Q: Here is the target, a bacterial ABM domain-containing protein: MYVVIFRAQIAQLDEDYSAMAQRLRDMALQEFGCLEFHALSEGDEEIALSYWRDLEAIKAWKAQTAHLLAQNTGRARWYGAYRVEIAEISRAYGWPASRPADA

And here is the starting design, an 87-residue minibinder: SFEMIEKKLKRMYEVLEEKVKEYGLSEEGLKYAAEYIEGLIEEARENGGVDLENAAKFLVFLIAEVDIDDEEELEKLQDAAEEIVKE

Backbone model:
């Protein structure tokens, strides 16, 4: 199981950014096999976590993301700094014992 | 000016394309970078300006999204894009 960690400084937060972010989240969960997707903001920083069974699913979603973002000429103004990390989860536990589907 | 912005955007794409090939990175991201640059040129023509520094950051982001290779190569791409912005 893998987690994609996206961290960014939001330079411009607007309705177009929010709509695109929601669209990318919905595609991940509904079309590409993302297991969970969580995004939180603190100040002008955003952190998004997405959980996946395999790297190929991540790759497919990222290719579609790049395609959609390439079509939006305003998006260059959304991020100042950014960092993307992909990690394999070696250990997990929680309550309840199984994660809710698409919470 | 628009002509200066267009020239810098095209130059930035050309340098990034050369570096992607030189570093052996996936070329899949280049089509998205080209699409993005084309849209920026059109927006600059219509609305006057574009933030070249943020454009450089986002071009590298688009290439990196389709290539999950190591950070070192992405840093080299970012450096190359930033040099174009300074010219």

How does it sit on the target?

A: Binder helices 2 and 3 lie against a target helix and the loop after it. From helix 2, Tyr32, Glu35 and Tyr36 cover target Ala66, His67 and Ala70. From helix 3, Phe58 and Phe61 meet target Leu69, Phe61 also touches target Tyr82, and Glu65 pairs with target Lys62.

All structures and outcomes here are computed predictions, not measurements. Each mutant is compared with the baseline, the best design up to that point.

Q: What does G49W do?

A: It ranks far lower. Binder Gly49 sits in a loop without lasting target contact, and with tryptophan the binder cannot be placed reliably. The loop may need glycine's flexibility or small size.

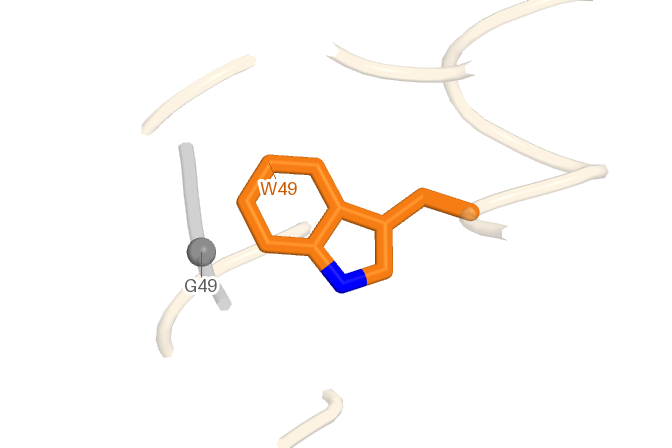
G49W is overlaid on the earlier pose, old residue in gray and new in orange, with no target residue (otherwise blue) near enough to draw. The close-ups each come from a single predicted structure, whose polar contacts are dashed; the description keeps to bonds found in a majority of the models.

Q: And A55M, in helix 3?

A: This is predicted to destabilize the complex. Binder Ala55 has no consistent target partner, and the mutant's pose is uncertain. Methionine may crowd a space suited to a small residue.

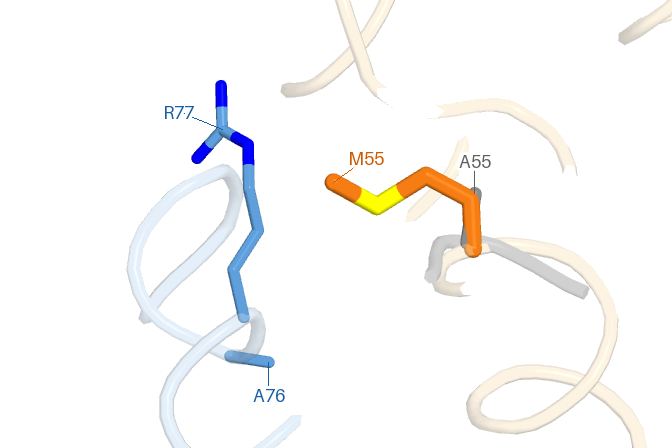
A55M is shown with target Ala76 and Arg77.

Q: What about F61G?

A: Binding is predicted to weaken. Binder Phe61 rests against target Leu69 and Tyr82, and with glycine no dependable pose emerges. Removing the ring probably leaves a gap in the hydrophobic interface.

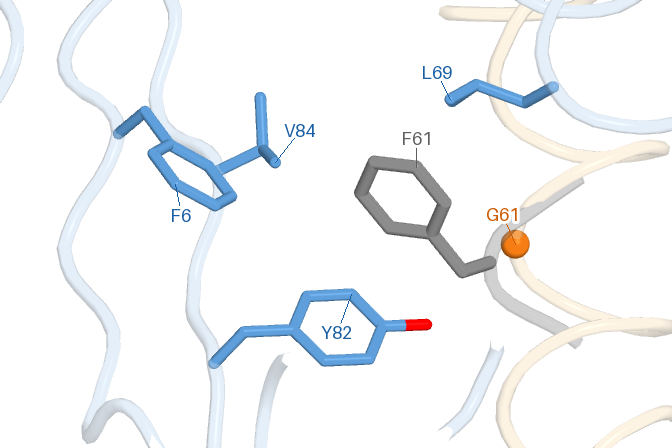
F61G appears among target Phe6, Leu69, Tyr82 and Val84.

Q: How does E65L fare?

A: It is predicted to strengthen binding and becomes the baseline. Binder Glu65, in helix 3, gives up its salt bridge to target Lys62. Leucine still lies against that lysine, hydrogen-bonds to it through the backbone, and also reaches target Thr65 and Ala66.

Nonpolar packing may suit this patch better than an exposed charge pair. Other contacts shift too: binder Glu28 gains a salt bridge to target Lys59, while binder Lys57 loses hydrogen bonds to target Gly80 and Tyr82.

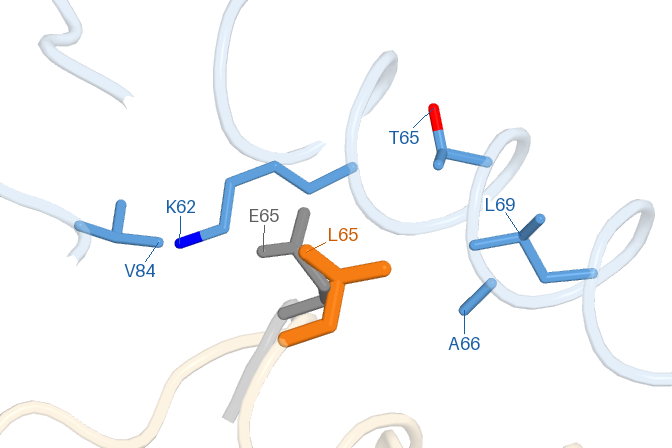
E65L is shown with target Lys62, Thr65, Ala66, Leu69 and Val84.

Q: With Leu65 in the binder, what does E71K do?

A: The mutant ranks lower. Binder Glu71, in helix 4, forms a salt bridge with target Arg83, whereas lysine finds no regular partner. Reversing the charge plausibly turns attraction into repulsion.

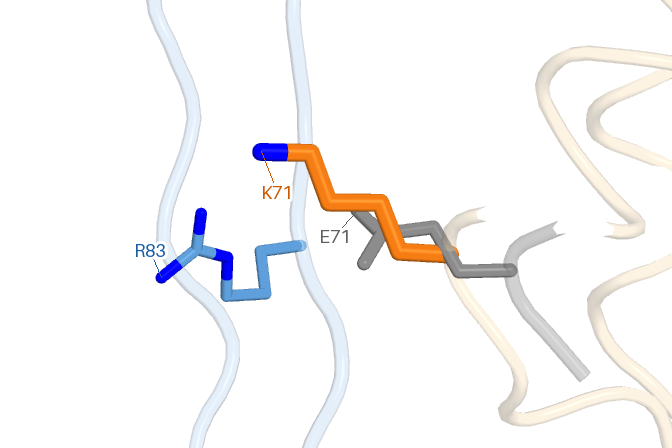
E71K is drawn beside target Arg83.

Q: What happens with V66I?

A: The ranking is essentially unchanged, so the baseline keeps valine. Binder Val66, in helix 3, only grazes target Lys62 and Ala66, while isoleucine settles against target Ala63 and Ala66. Binder Glu43 loses its hydrogen bond to target Thr73, so gains and losses may cancel.

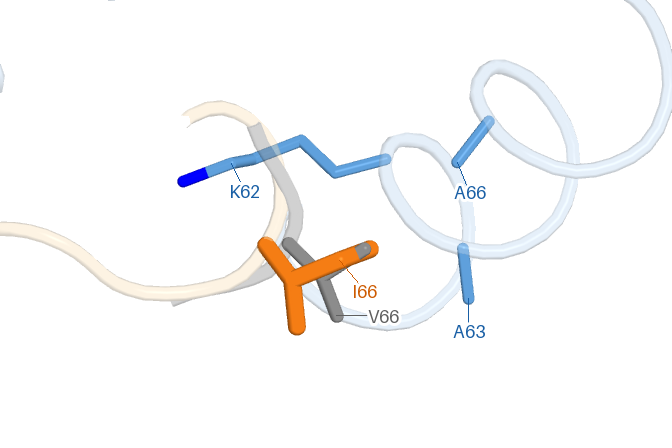
V66I appears with target Lys62, Ala63 and Ala66.

Q: And F61W?

A: It is predicted to bind much worse. In this baseline, binder Phe61 lies against target Tyr79 and Tyr82. Tryptophan keeps both and adds target Leu69, though binder Glu28 loses its salt bridge. These contacts hardly explain so large a drop; perhaps the bigger ring fits awkwardly.

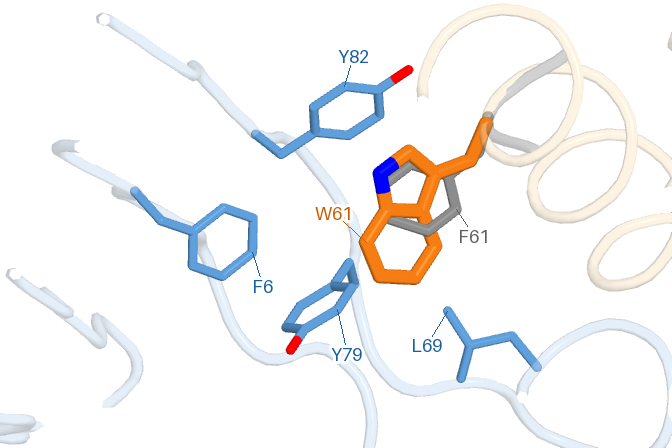
F61W is shown among target Phe6, Leu69, Tyr79 and Tyr82.

Q: What about F61T at the same position?

A: That substitution is predicted to diminish binding. Threonine touches and hydrogen-bonds to target Tyr82 but lacks phenylalanine's contact with target Tyr79. A polar bond apparently cannot replace the ring's broad surface.

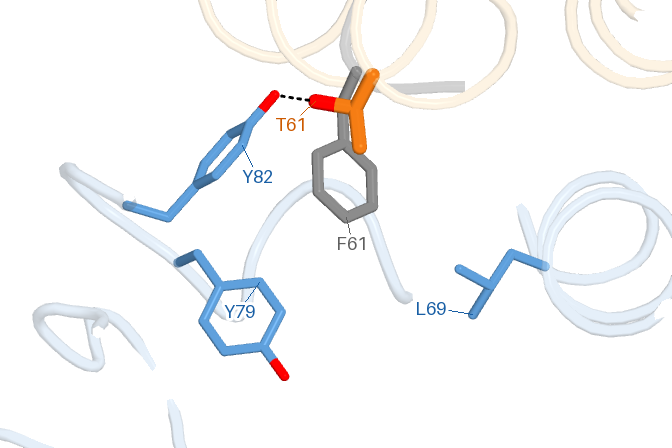
F61T is drawn with target Leu69, Tyr79 and Tyr82.

Q: How does D51F compare?

A: It ranks far below the baseline. Binder Asp51 forms a salt bridge from its loop to target Arg77. Phenylalanine cannot supply that charge, which may be why the mutant has no well-defined placement.

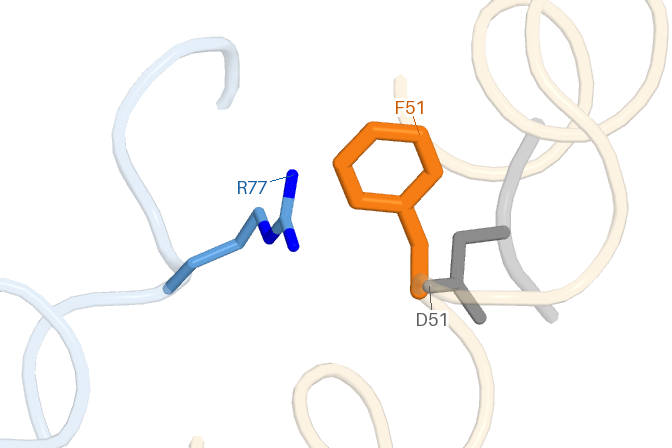
D51F appears beside target Arg77.

Q: And D51S?

A: This too is predicted to weaken binding greatly. Serine loses the bridge to target Arg77, and binder Asn54 also parts from that arginine. Since a small polar residue and a large nonpolar one both fare badly, the missing negative charge is the likely cause.

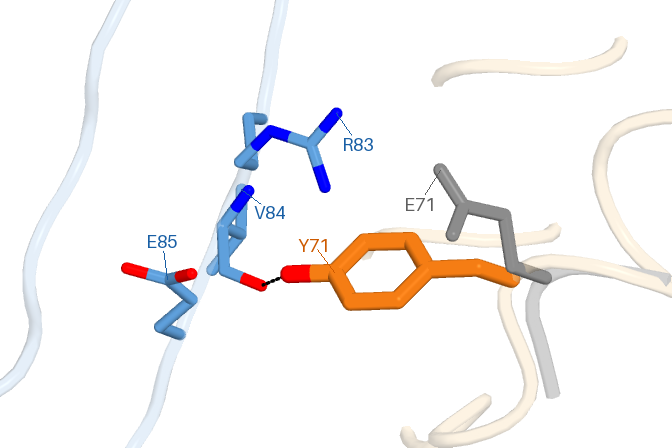
D51S is shown with the old binder overlaid on the new pose and no target residue near enough to draw.

Q: What does E71Y do?

A: It is predicted to destabilize the complex. Tyrosine leans on target Arg83 but cannot reproduce binder Glu71's salt bridge. Together with E71K, this suggests that the arginine is best met by an acid.

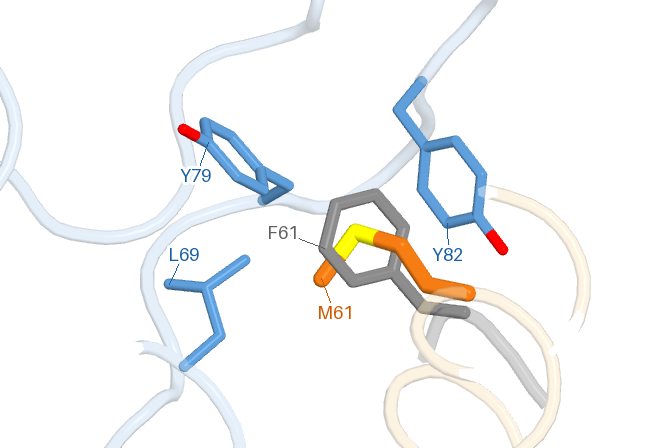
E71Y is drawn with target Arg83, Val84 and Glu85.

Q: Where does F61M rank?

A: Lower than the baseline. Methionine retains binder Phe61's contact with target Tyr82 but misses target Tyr79. Hydrophobicity alone seems insufficient, and a flat ring may fit these tyrosines better than a flexible chain.

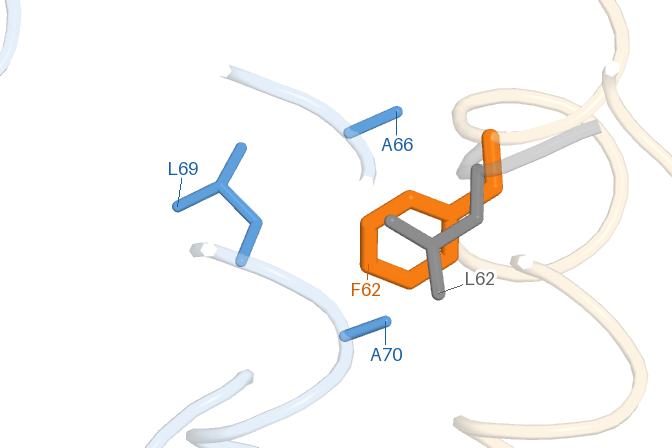
F61M appears with target Leu69, Tyr79 and Tyr82.

Q: And next door, L62F?

A: Predicted binding diminishes sharply. Binder Leu62 fits against target Ala66, Leu69 and Ala70, while phenylalanine leaves the pose unresolved. Alanines let helices approach closely, probably leaving too little room for a ring.

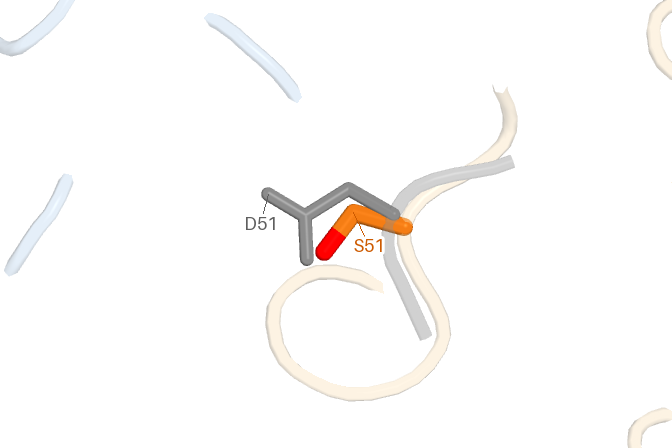
L62F is shown against target Ala66, Leu69 and Ala70.

Q: What about D67F?

A: The mutant is predicted to bind worse. Binder Asp67, in helix 3, just brushes target Lys59, and phenylalanine makes no persistent contact. Losing a weak charge attraction could matter, as could the loss of binder Phe61's contact with target Tyr79.

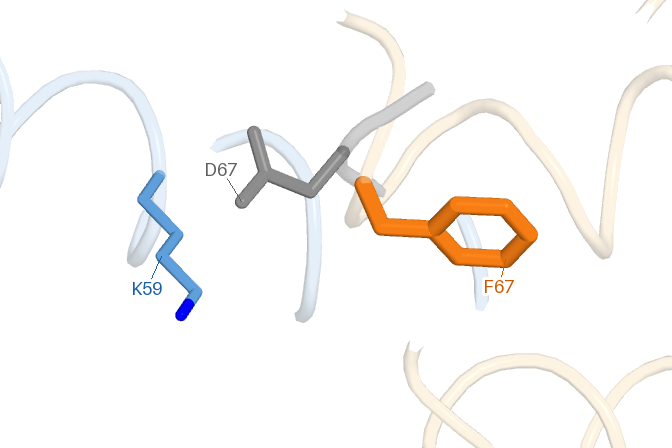
D67F is drawn near target Lys59.

Q: How does L62I turn out?

A: It ranks higher and joins E65L in the baseline. Isoleucine keeps leucine's contacts with target Leu69 and Ala70 but releases target Ala66. Nearby, binder Phe58 now reaches target Trp78, and binder Phe61 reaches target Phe6. The different branching may let these rings seat better, outweighing the polar bonds lost to target Lys59 and His67.

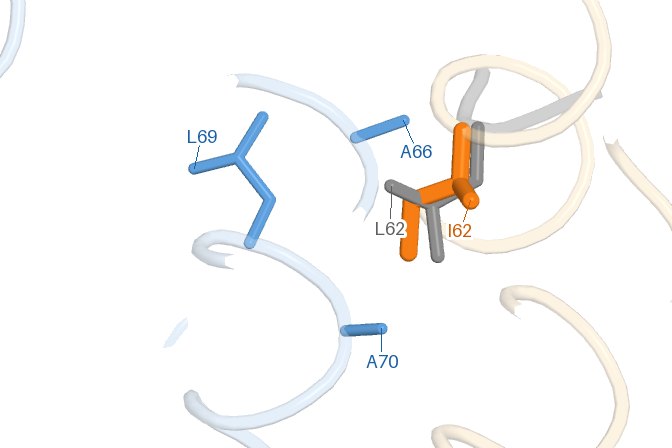
L62I appears against target Ala66, Leu69 and Ala70.

Q: On that baseline, what does F58K do?

A: It is predicted to boost binding and is carried forward. Binder Phe58 touches target Leu69, Ala76, Trp78 and Tyr79. Lysine still runs along Leu69 and Trp78, and adds hydrogen bonds to the target's Asn72 side chain and Leu69 and Asn72 backbone.

Its carbon chain probably replaces some of the ring's packing, while its amine suits the carbonyls exposed where the target helix ends. Binder Asn54 and Lys57 also engage target Trp78, although binder Glu35 and Glu43 lose hydrogen bonds.

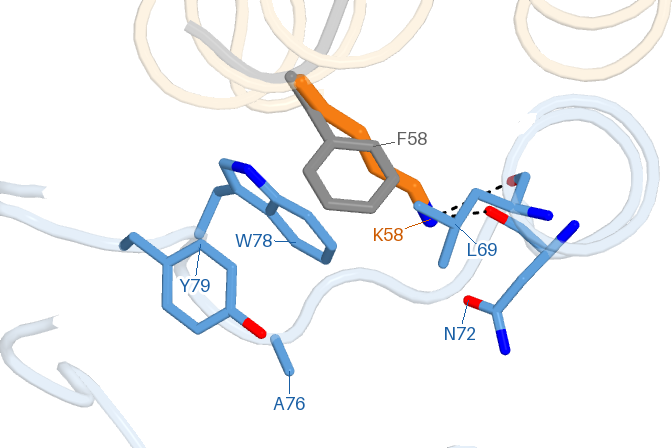
F58K is shown with target Leu69, Asn72, Ala76, Trp78 and Tyr79.

Q: What happens with F61I?

A: It is predicted to destabilize the complex severely. Binder Phe61 now nestles among target Phe6, Leu69, Trp78, Tyr79 and Tyr82, of which isoleucine reaches only Tyr82. The shorter, branched side chain seems unable to fill this aromatic pocket.

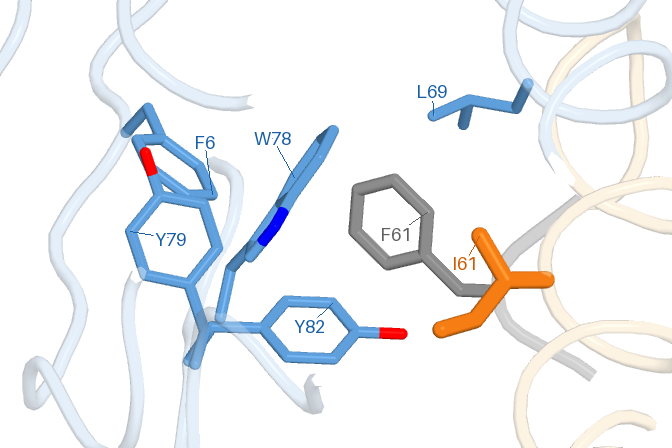
F61I is drawn among target Phe6, Leu69, Trp78, Tyr79 and Tyr82.

Q: And Y36T, in helix 2?

A: That mutant ranks much lower. Binder Tyr36 spans target Ala70 and Thr73, whereas threonine touches only Ala70. Binder Leu40 also leaves Thr73, and binder Asn54 loses hydrogen bonds to the target backbone, so the ring may help seat the binder against this loop.

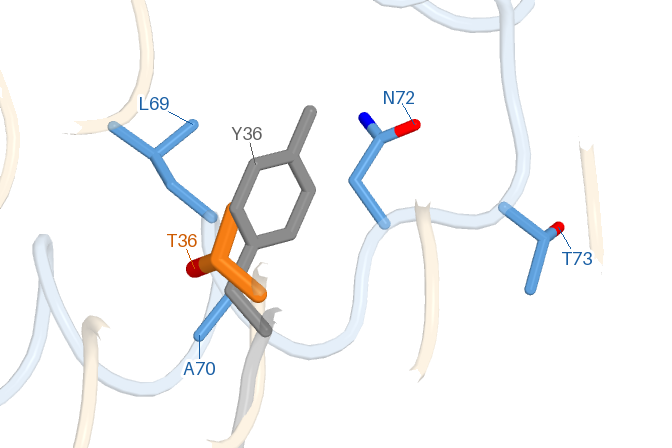
Y36T appears with target Leu69, Ala70, Asn72 and Thr73.

Q: What about Y32I?

A: Binding is predicted to weaken. Isoleucine meets target Ala66 and His67 just as binder Tyr32 does, so the immediate partners offer no explanation. The cost may be indirect: binder Lys58 loses a hydrogen bond to target Asn72, though binder Glu35 and Glu43 regain bonds of their own.

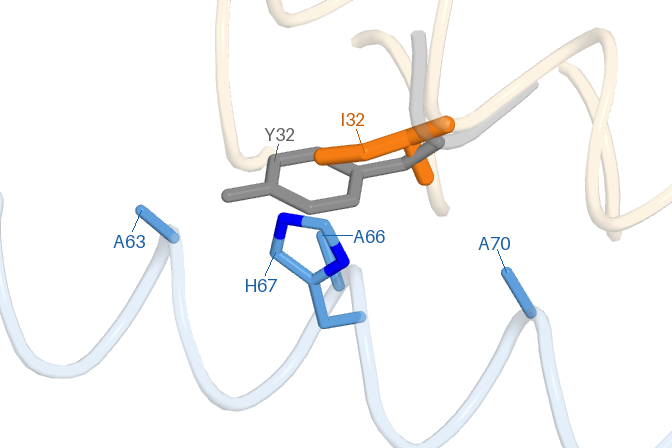
Y32I is shown with target Ala63, Ala66, His67 and Ala70.

Q: Which design is best overall?

A: The one carrying E65L, L62I and F58K, which ranks far higher than the start and has a confidently predicted interface. Its sequence is: SFEMIEKKLKRMYEVLEEKVKEYGLSEEGLKYAAEYIEGLIEEARENGGVDLENAAKKLVFIIALVDIDDEEELEKLQDAAEEIVKE

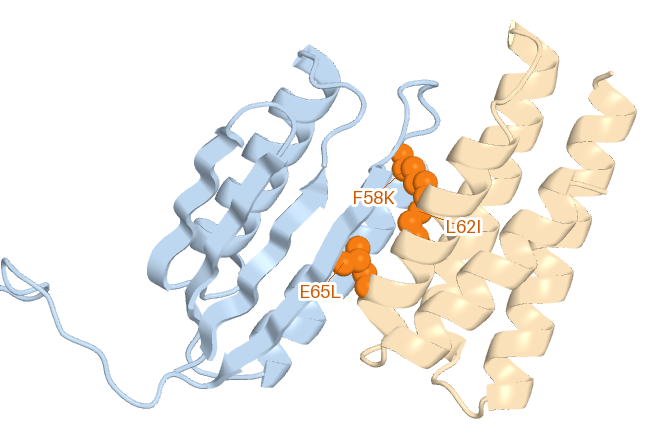
The whole final complex has the target in pale blue, the binder in pale orange, and the E65L, L62I and F58K side chains as orange spheres.

Q: So what does this target want from a binder?

A: The predictions favor a closely fitted helix 3. At binder position 61, phenylalanine suits the pocket around target Tyr79 and Tyr82 better than glycine, threonine, methionine, isoleucine or tryptophan. Isoleucine at 62 and leucine at 65 provide aliphatic packing along the target helix, and lysine at 58 combines packing with hydrogen bonds at that helix's end.

Around this core, they favor tyrosines at binder positions 32 and 36, and acids at 51 and 71 to complement target Arg77 and Arg83. They argue against removing those acids, replacing binder Asp67 with phenylalanine, or adding bulk at binder positions 49, 55 and 62.